Substitutions in a minibinder against a bacterial nuclear transport factor 2 family protein

The starting design is a 94-residue minibinder that sits against its target, a bacterial nuclear transport factor 2 family protein, mainly through helix 1. All structures and outcomes here are computed, not measured: effects on binding are inferred by predicting each complex and assessing its interface.

Target sequence: MTEDEARSFAADWIEAWNSHDLDRIMTHYAEDLVLVSPIAAQLLNDPAGIVRGKDSLREYFQKGLNAFPQLRFDLIEVMRGLSSIVLYYKNQKGTKSGEFMELNPQRKITRVVANYSA

Starting binder sequence: LTPAEKALEELIAKFFVLISDFYMPTAESEEEADRMDQEAYRELVRLYYETRREYRRAKREGASRKTIRGYRNLLSAVKKLMRLVRARIEARRQ

This is the structural model for those sequences.
């Protein structure tokens, strides 16, 4: 994945979230995606902390958009690997998140691990 | 959305804020962190009883099995976060 491809992906992902357009957000994800998050674990009562597949992910993201109608992300940095990226960004409260994302050849997210600043 | 579904959606949104604040704290001092956790605990207690009230109402009014499960899951999630917040408060006293 080139530097320009990584930056374009990150910018579009951020823009999708900032538009609060759930359909646009979901276009970034593969059908068989897995998301791991301590917040999702608690919210969905899943002790493994795993959200699997687009239907469950859409439901989870909808809850987030409902909870945070002023949600806004500002990209700080994107870091790239062979078939992965890390998005480092801050939210509307100034707290920082790092999301590790594995991508398939079609540049769809297959696995996400959400990390929050300490 | 039915009234029970709408009420559940609103309660879930309140919980989402509280769980997000737990994992993404904005406090700049230990004293501020403790005050925020004390307030979060009180808010979770209020949310628990509000959720229990709406759960009982939803059952009386014949809400769907999915909606009733949603209420039970939220009650369990709120209690779990209450324990986490209380543990963090107690850890500071050590």
């Amino acid at each position: 994945m080139t530097e320009d491809e990584a930056r374009s992906f990150a910018a579009d992902w951020i823009e999708a979230w900032n538009s609060h357009d759930l359909d646009r957000i979901m276009t970034h994800y593969a059908e068989d995606l897995v998301l791991v998050s301590p917040i999702a674990a608690q919210l969905l009562n899943d002790p493994a902390g795993i959200v699997r597949g687009k239907d469950s992910l859409r439901e989870y993201f909808q809850k987030g958009l409902n909870a945070f109608p002023q949600l806004r992300f500002d990209l700080i940095e994107v870091m790239r690997g062979l078939s992965s990226i890390v998005l480092y960004y801050k939210n509307q409260k100034g707290t920082k998140s790092g999301e590790f994302m594995e991508l398939n050849p079609q540049r769809k997210i297959t696995r996400v691990v959400a990390n929050y600043s300490a | 959305l039915t009234p029970a579904e709408k009420a559940l959606e609103e309660l879930i949104a309140k919980f989402f804020v509280l769980i997000s604040d737990f994992y993404m704290p904005t406090a700049e001092s230990e004293e501020e962190a403790d005050r925020m956790d004390q307030e979060a605990y009180r808010e979770l207690v209020r949310l628990y009883y509000e959720t229990r009230r709406e759960y009982r109402r939803a059952k009386r009014e014949g809400a769907s099995r999915k909606t009733i499960r949603g209420y039970r899951n939220l009650l369990s999630a709120v209690k779990k976060l209450m324990r986490l917040v209380r543990a963090r408060i107690e850890a500071r006293r050590q």

On binder helix 1, F16 lies among target I39, L43, Y60, K63, G64, A67 and F68. Binder I12, A13, F15, V17, I19, S20 and Y23 cover this patch and its rim, and D21 forms a salt bridge with target K93. In the following loop, binder M24 rests on target T95 and Y116, while N73 and K80 of binder helix 3 hydrogen-bond to target N45. Every substitution is in the binder, and each step modifies and is compared with the current lead, initially the starting design.

Step 1 is K66L. If it is applied, binding is predicted to fall sharply. Binder K66, on helix 3, has no consistent contact with the target, yet the variant cannot be placed reliably. The contacts do not explain this loss.

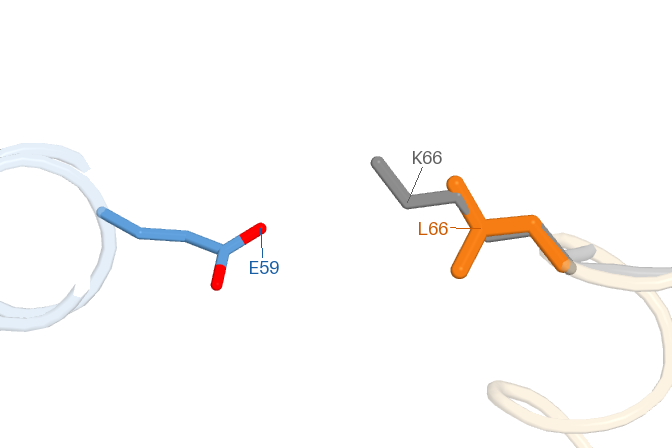
K66L overlaid on the earlier pose near target E59, with the old side chain in gray, the new one in orange and the target in blue. In every panel, a dashed line is a polar contact in that particular model; some don't hold up in repeat predictions, and the text doesn't count them.

In step 2, S76D seems to leave predicted affinity intact. Serine and aspartate both only graze target N45 from helix 3, so the added charge probably has little to act on. The starting design remains the lead.

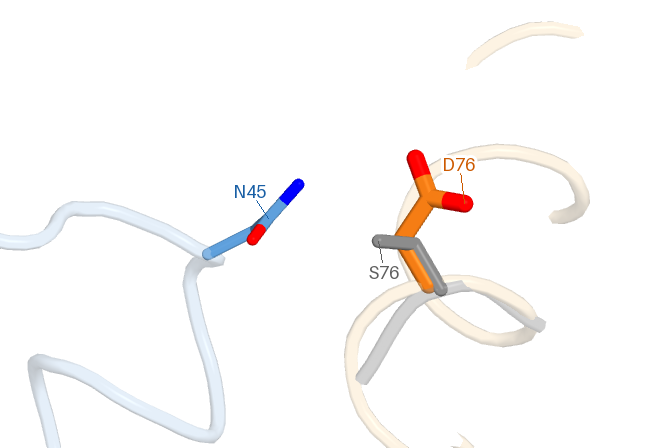
S76D beside target N45.

In step 3, the Y23Q variant's affinity is estimated to be far below the current lead's. Binder Y23, at the end of helix 1, lies against target P38 and I39, and with glutamine no dependable pose emerges. A flexible amide is probably a poor replacement for tyrosine on this nonpolar surface.

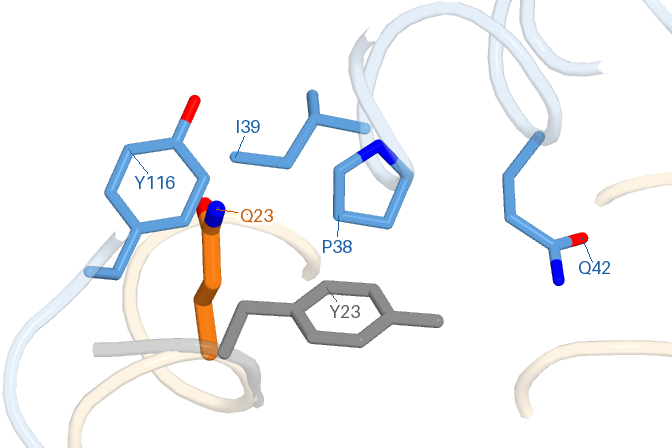
Y23Q overlaid on the earlier pose, with target P38, I39, Q42 and Y116.

Step 4 combines A13L, F16Y and M24V, and the predicted effect is to reduce binding greatly. In the lead, binder A13 meets target A67, F16 fills the central patch, and M24 covers target T95 and Y116. The variant's placement is uncertain. Larger side chains on helix 1 may crowd the interface, but this step cannot single out a cause.

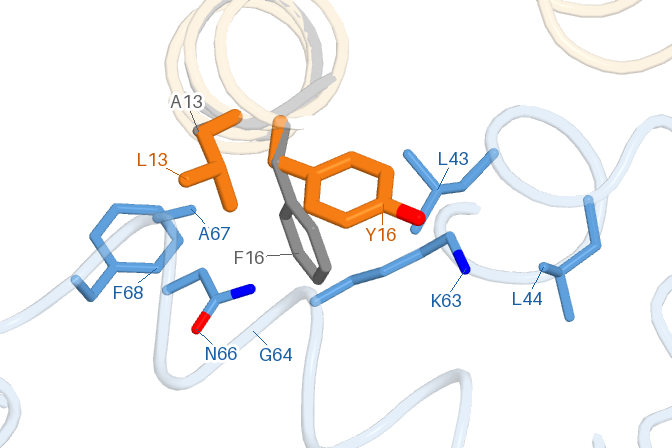
F16Y and A13L overlaid on the earlier pose, with target L43, K63, G64, A67 and F68.

Step 5 sets A13P, D21Y and S76D against the current lead, and the predicted advantage goes to the lead by a wide margin. No convincing complex forms in the model. Proline may distort helix 1 opposite target A67, and tyrosine cannot keep the salt bridge to target K93. S76D, neutral alone, is the least likely cause.

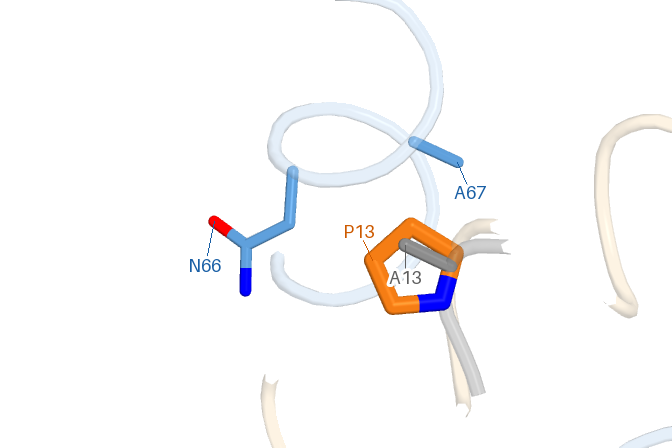
A13P overlaid on the earlier pose, with target N66 and A67.

Step 6 is M24T. If it is applied, binding is predicted to rise. Threonine keeps the loop against target T95 and Y116. Elsewhere, binder I19 gains contact with target L43 and binder A77 with target N45, while binder Y23 loses target I39. The shorter, more polar side chain may let the binder settle differently. M24T is carried forward.

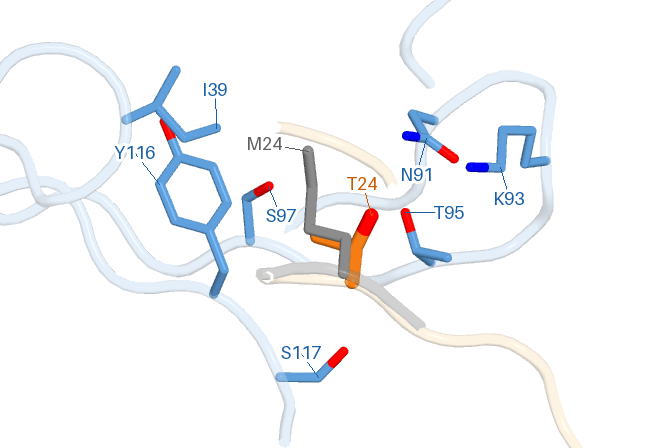
M24T with target K93, T95, S97 and Y116.

In step 7, I12V, D21H and N73Q together seem to diminish predicted affinity severely. In the lead, binder I12 leans on target K63, D21 pairs with target K93, and N73 now only brushes target L43, L44 and N45. The variant has no reliable pose. Losing the charge pair is a plausible cause, although the substitutions are not separated.

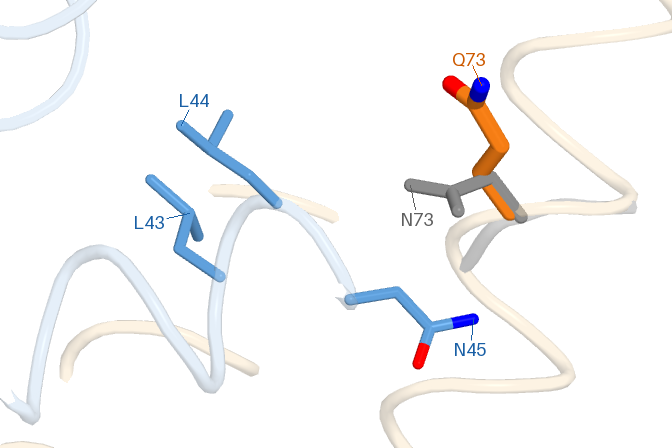
N73Q overlaid on the earlier pose, with target L43, L44 and N45.

In step 8, the D21E variant's affinity is estimated to be much lower than the current lead's. Glutamate still forms the salt bridge from helix 1 to target K93, so the contacts leave the drop unexplained. Its extra methylene may make the pairing less favorable in geometry or flexibility.

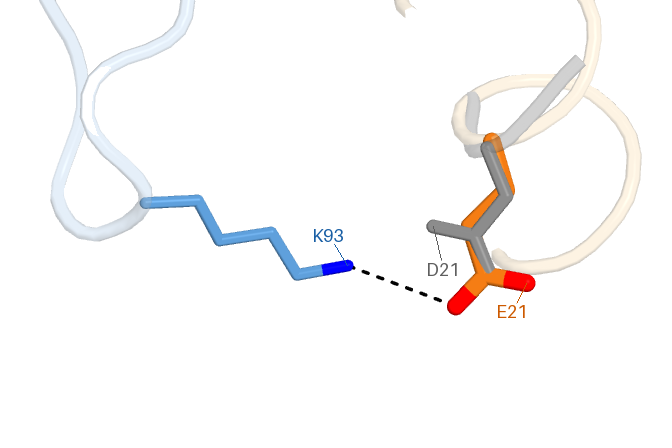
D21E beside target K93.

Step 9 combines F16Y, I19A and A77I, and the modelled effect is a large reduction in binding. Binder Y16 keeps the neighbors of F16, and I77 meets target N45 as alanine does. Shortening binder I19 gives up target I39 and L43 and leaves only a trace of contact with target Q42. The lead's hydrogen bond from binder S76 to target N45 also disappears. Lost hydrophobic packing may contribute, as may burial of the new hydroxyl.

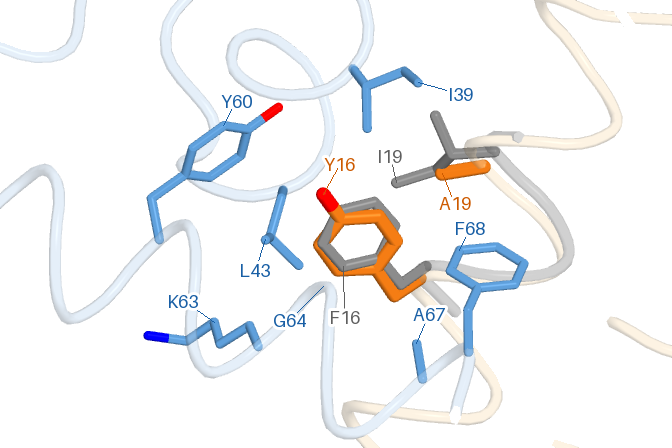
F16Y and I19A with target I39, L43, Y60 and F68.

Step 10 compares A13R, D21G and P25S with the current lead, and the prediction strongly favors the lead. The variant finds no settled position. Arginine adds bulk opposite target A67, while glycine removes the bridge to target K93 and may loosen helix 1. Binder P25, in the loop, has no regular target partner. Their separate effects are unknown.

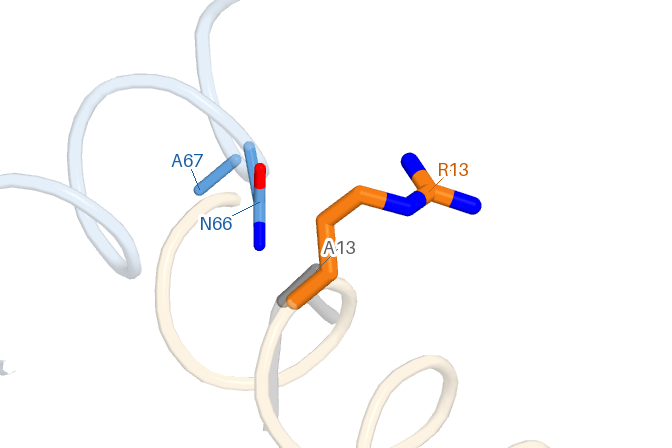
A13R overlaid on the earlier pose, with target N66 and A67.

Step 11 is F16H. If it is applied, binding is expected to drop steeply. Phenylalanine nestles between target I39, L43, Y60 and F68, whereas the histidine variant cannot be positioned with confidence. A smaller, polar ring probably suits this largely hydrophobic hollow poorly.

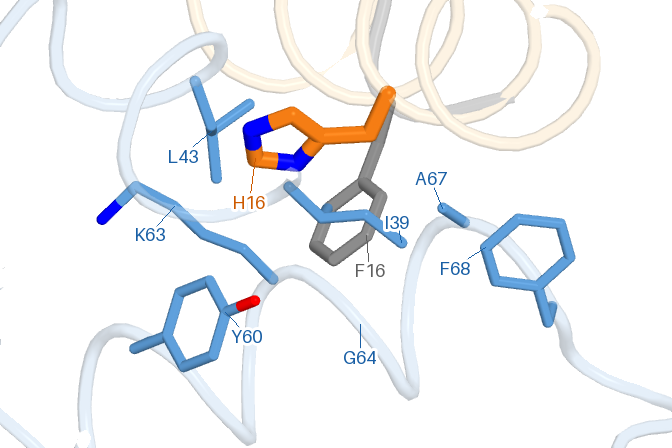
F16H overlaid on the earlier pose, with target I39, L43, Y60 and F68.

In step 12, K80R seems to leave predicted affinity intact. Binder K80, on helix 3, rests against target N45 and hydrogen-bonds to it, whereas arginine only skims target Q42, N45 and P47. The lysine's hydrogen bond is apparently dispensable, perhaps because water competes for polar groups at the edge of the interface. The current lead keeps K80.

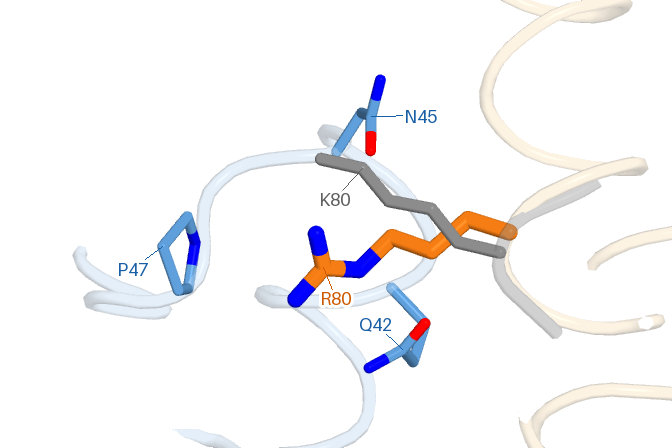
K80R with target Q42, N45 and P47.

In step 13, the A13L variant's affinity is estimated to be far lower than that of the current lead. The methyl group of binder A13 sits against target A67, and with leucine the pose becomes unreliable. Helix 1 probably passes too close to the target here to admit a larger group. This substitution could by itself account for step 4, and the losses with proline and arginine in combination fit the same reading.

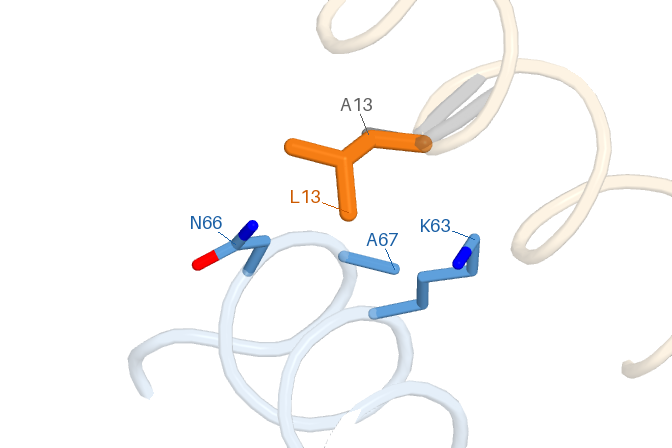
A13L overlaid on the earlier pose, with target K63, N66 and A67.

Step 14 is F16L, and what it does to predicted binding is reduce it greatly. Leucine still reaches target L43, K63 and A67, but gives up target I39, Y60, G64 and F68. Neighboring contacts also rearrange: binder I12 gains target L43 and binder Y23 regains target I39, while binder V17 loses target A67 and binder I19 loses target Q42 and L43. Hydrophobic character alone appears insufficient, and the broad phenyl ring is probably needed to span the hollow.

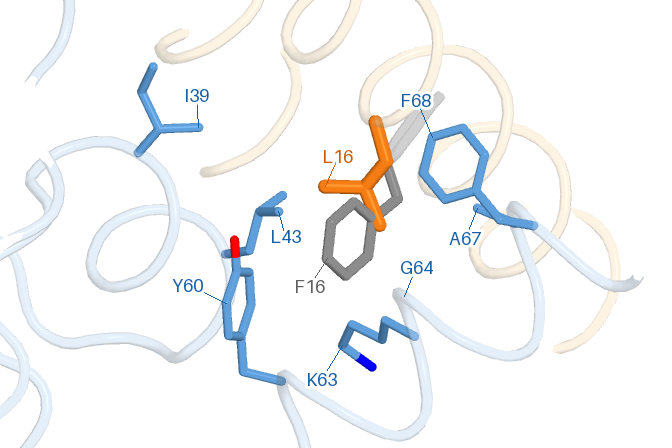
F16L with target I39, L43, Y60, K63, G64, A67 and F68.

Step 15 sets L81F against the current lead, and the predicted advantage goes to the variant. Binder L81, on helix 3, scarcely reaches target Q42, whereas phenylalanine lies against it. Binder Y23 also recovers its contact with target I39. The larger ring may close a gap at the rim by offering a flat surface to the glutamine side chain. L81F is carried forward alongside M24T.

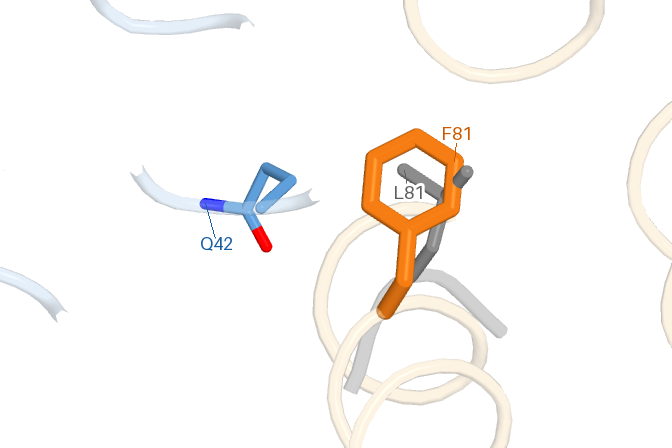
L81F beside target Q42.

Step 16 is Y23F. If it is applied, binding is predicted to go down substantially. In the current lead, binder Y23 covers target P38, I39 and Q42. With the hydroxyl removed, the binder shifts on the target and F23 has no lasting partner. A ring alone therefore seems inadequate here. No hydrogen bond from the tyrosine is apparent, so the contacts do not show why its hydroxyl matters.

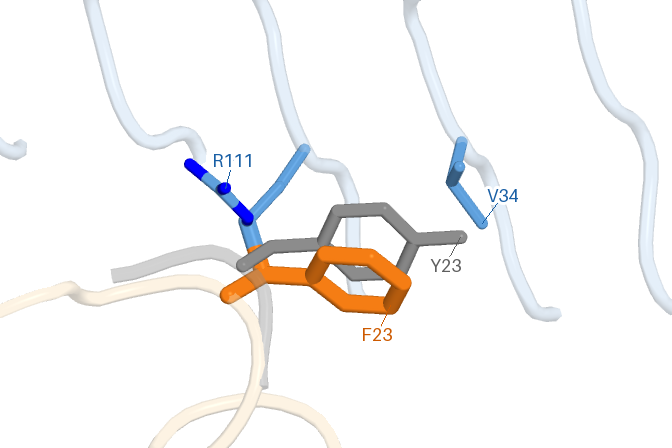
Y23F with the earlier binder overlaid on the new pose, near target V34 and R111.

In step 17, E9K seems to diminish predicted affinity severely. Binder E9, on helix 1, makes only glancing contact with target N66, yet the lysine variant has no well-defined placement. So slight a contact does not explain the loss. Reversing the charge may disturb the binder's own helix or its approach to a target surface bearing lysines.

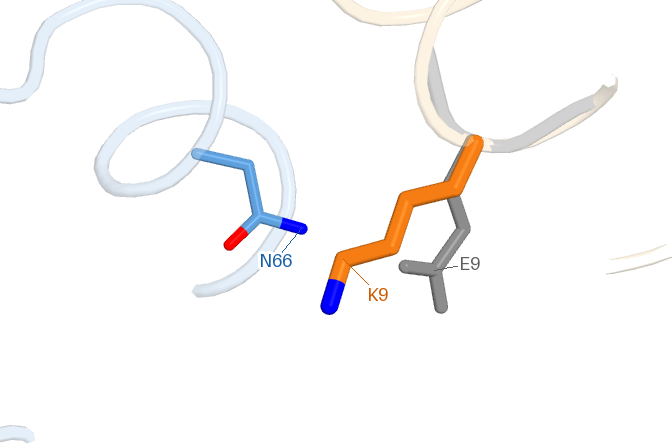
E9K overlaid on the earlier pose, beside target N66.

Step 18 combines S20D, T24N and S76D, and the variant's affinity is estimated to be higher than the current lead's. Binder D20 keeps the serine's contact with target F68 and adds a salt bridge to target K93. Binder N24 stays against target T95 and Y116 and gains a backbone hydrogen bond with target K93. On helix 3, binder D76 hydrogen-bonds to target N45 as serine does, and binder N73 recovers its own bond to that residue. The added polar contacts around the lysine plausibly explain the gain, although no single substitution can be credited. All three are retained.

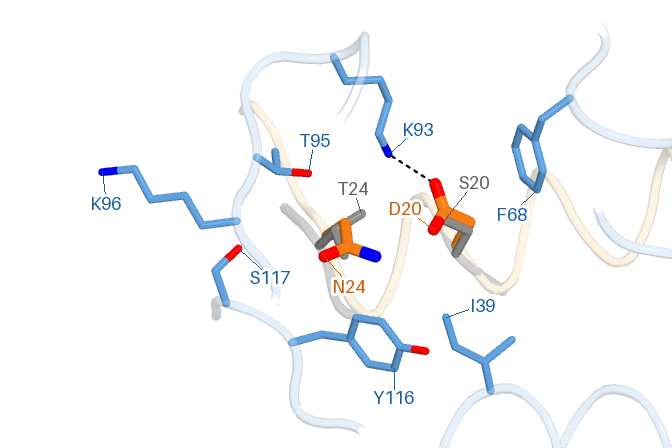
T24N and S20D with target F68, K93, T95 and Y116.

The step 18 variant is the best design overall. It differs from the start by S20D, M24N, S76D and L81F, has a confidently modelled interface, and is predicted to bind far better than the starting design.

Final binder sequence: LTPAEKALEELIAKFFVLIDDFYNPTAESEEEADRMDQEAYRELVRLYYETRREYRRAKREGASRKTIRGYRNLLDAVKKFMRLVRARIEARRQ

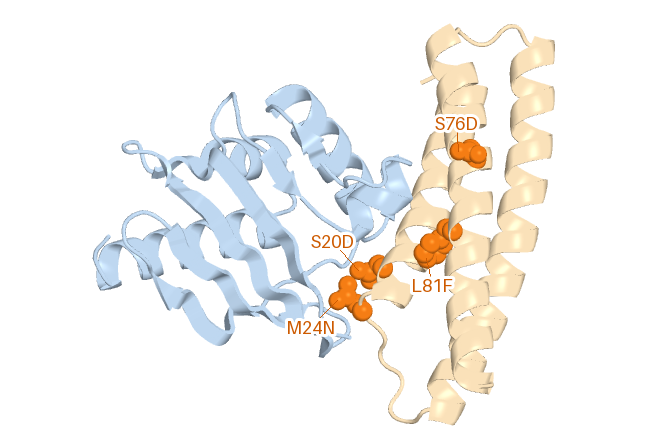
The whole final complex, with the target in pale blue, the binder in pale orange and the side chains that differ from the start as orange spheres.

Against this target, the predictions favor a closely fitted hydrophobic helix with polar contacts at its edges. Binder position 16 is the center and calls for phenylalanine among target I39, L43, Y60 and F68. It is flanked by a small alanine at position 13 and by the nonpolar binder residues I12, F15, V17 and I19, with tyrosine preferred at position 23 over target P38 and I39. Near target K93, the favored arrangement is aspartate at binder positions 20 and 21 and a short polar side chain at 24. On helix 3, phenylalanine at 81 suits target Q42, while polar residues at 73, 76 and 80 meet target N45, with some latitude at 76 and 80. The predictions disfavor bulk at binder position 13, a smaller or more polar residue at 16, even the conservative change to glutamate at 21, and glutamine or phenylalanine at 23. They also disfavor E9K and K66L, so a position with little target contact cannot be assumed free to vary.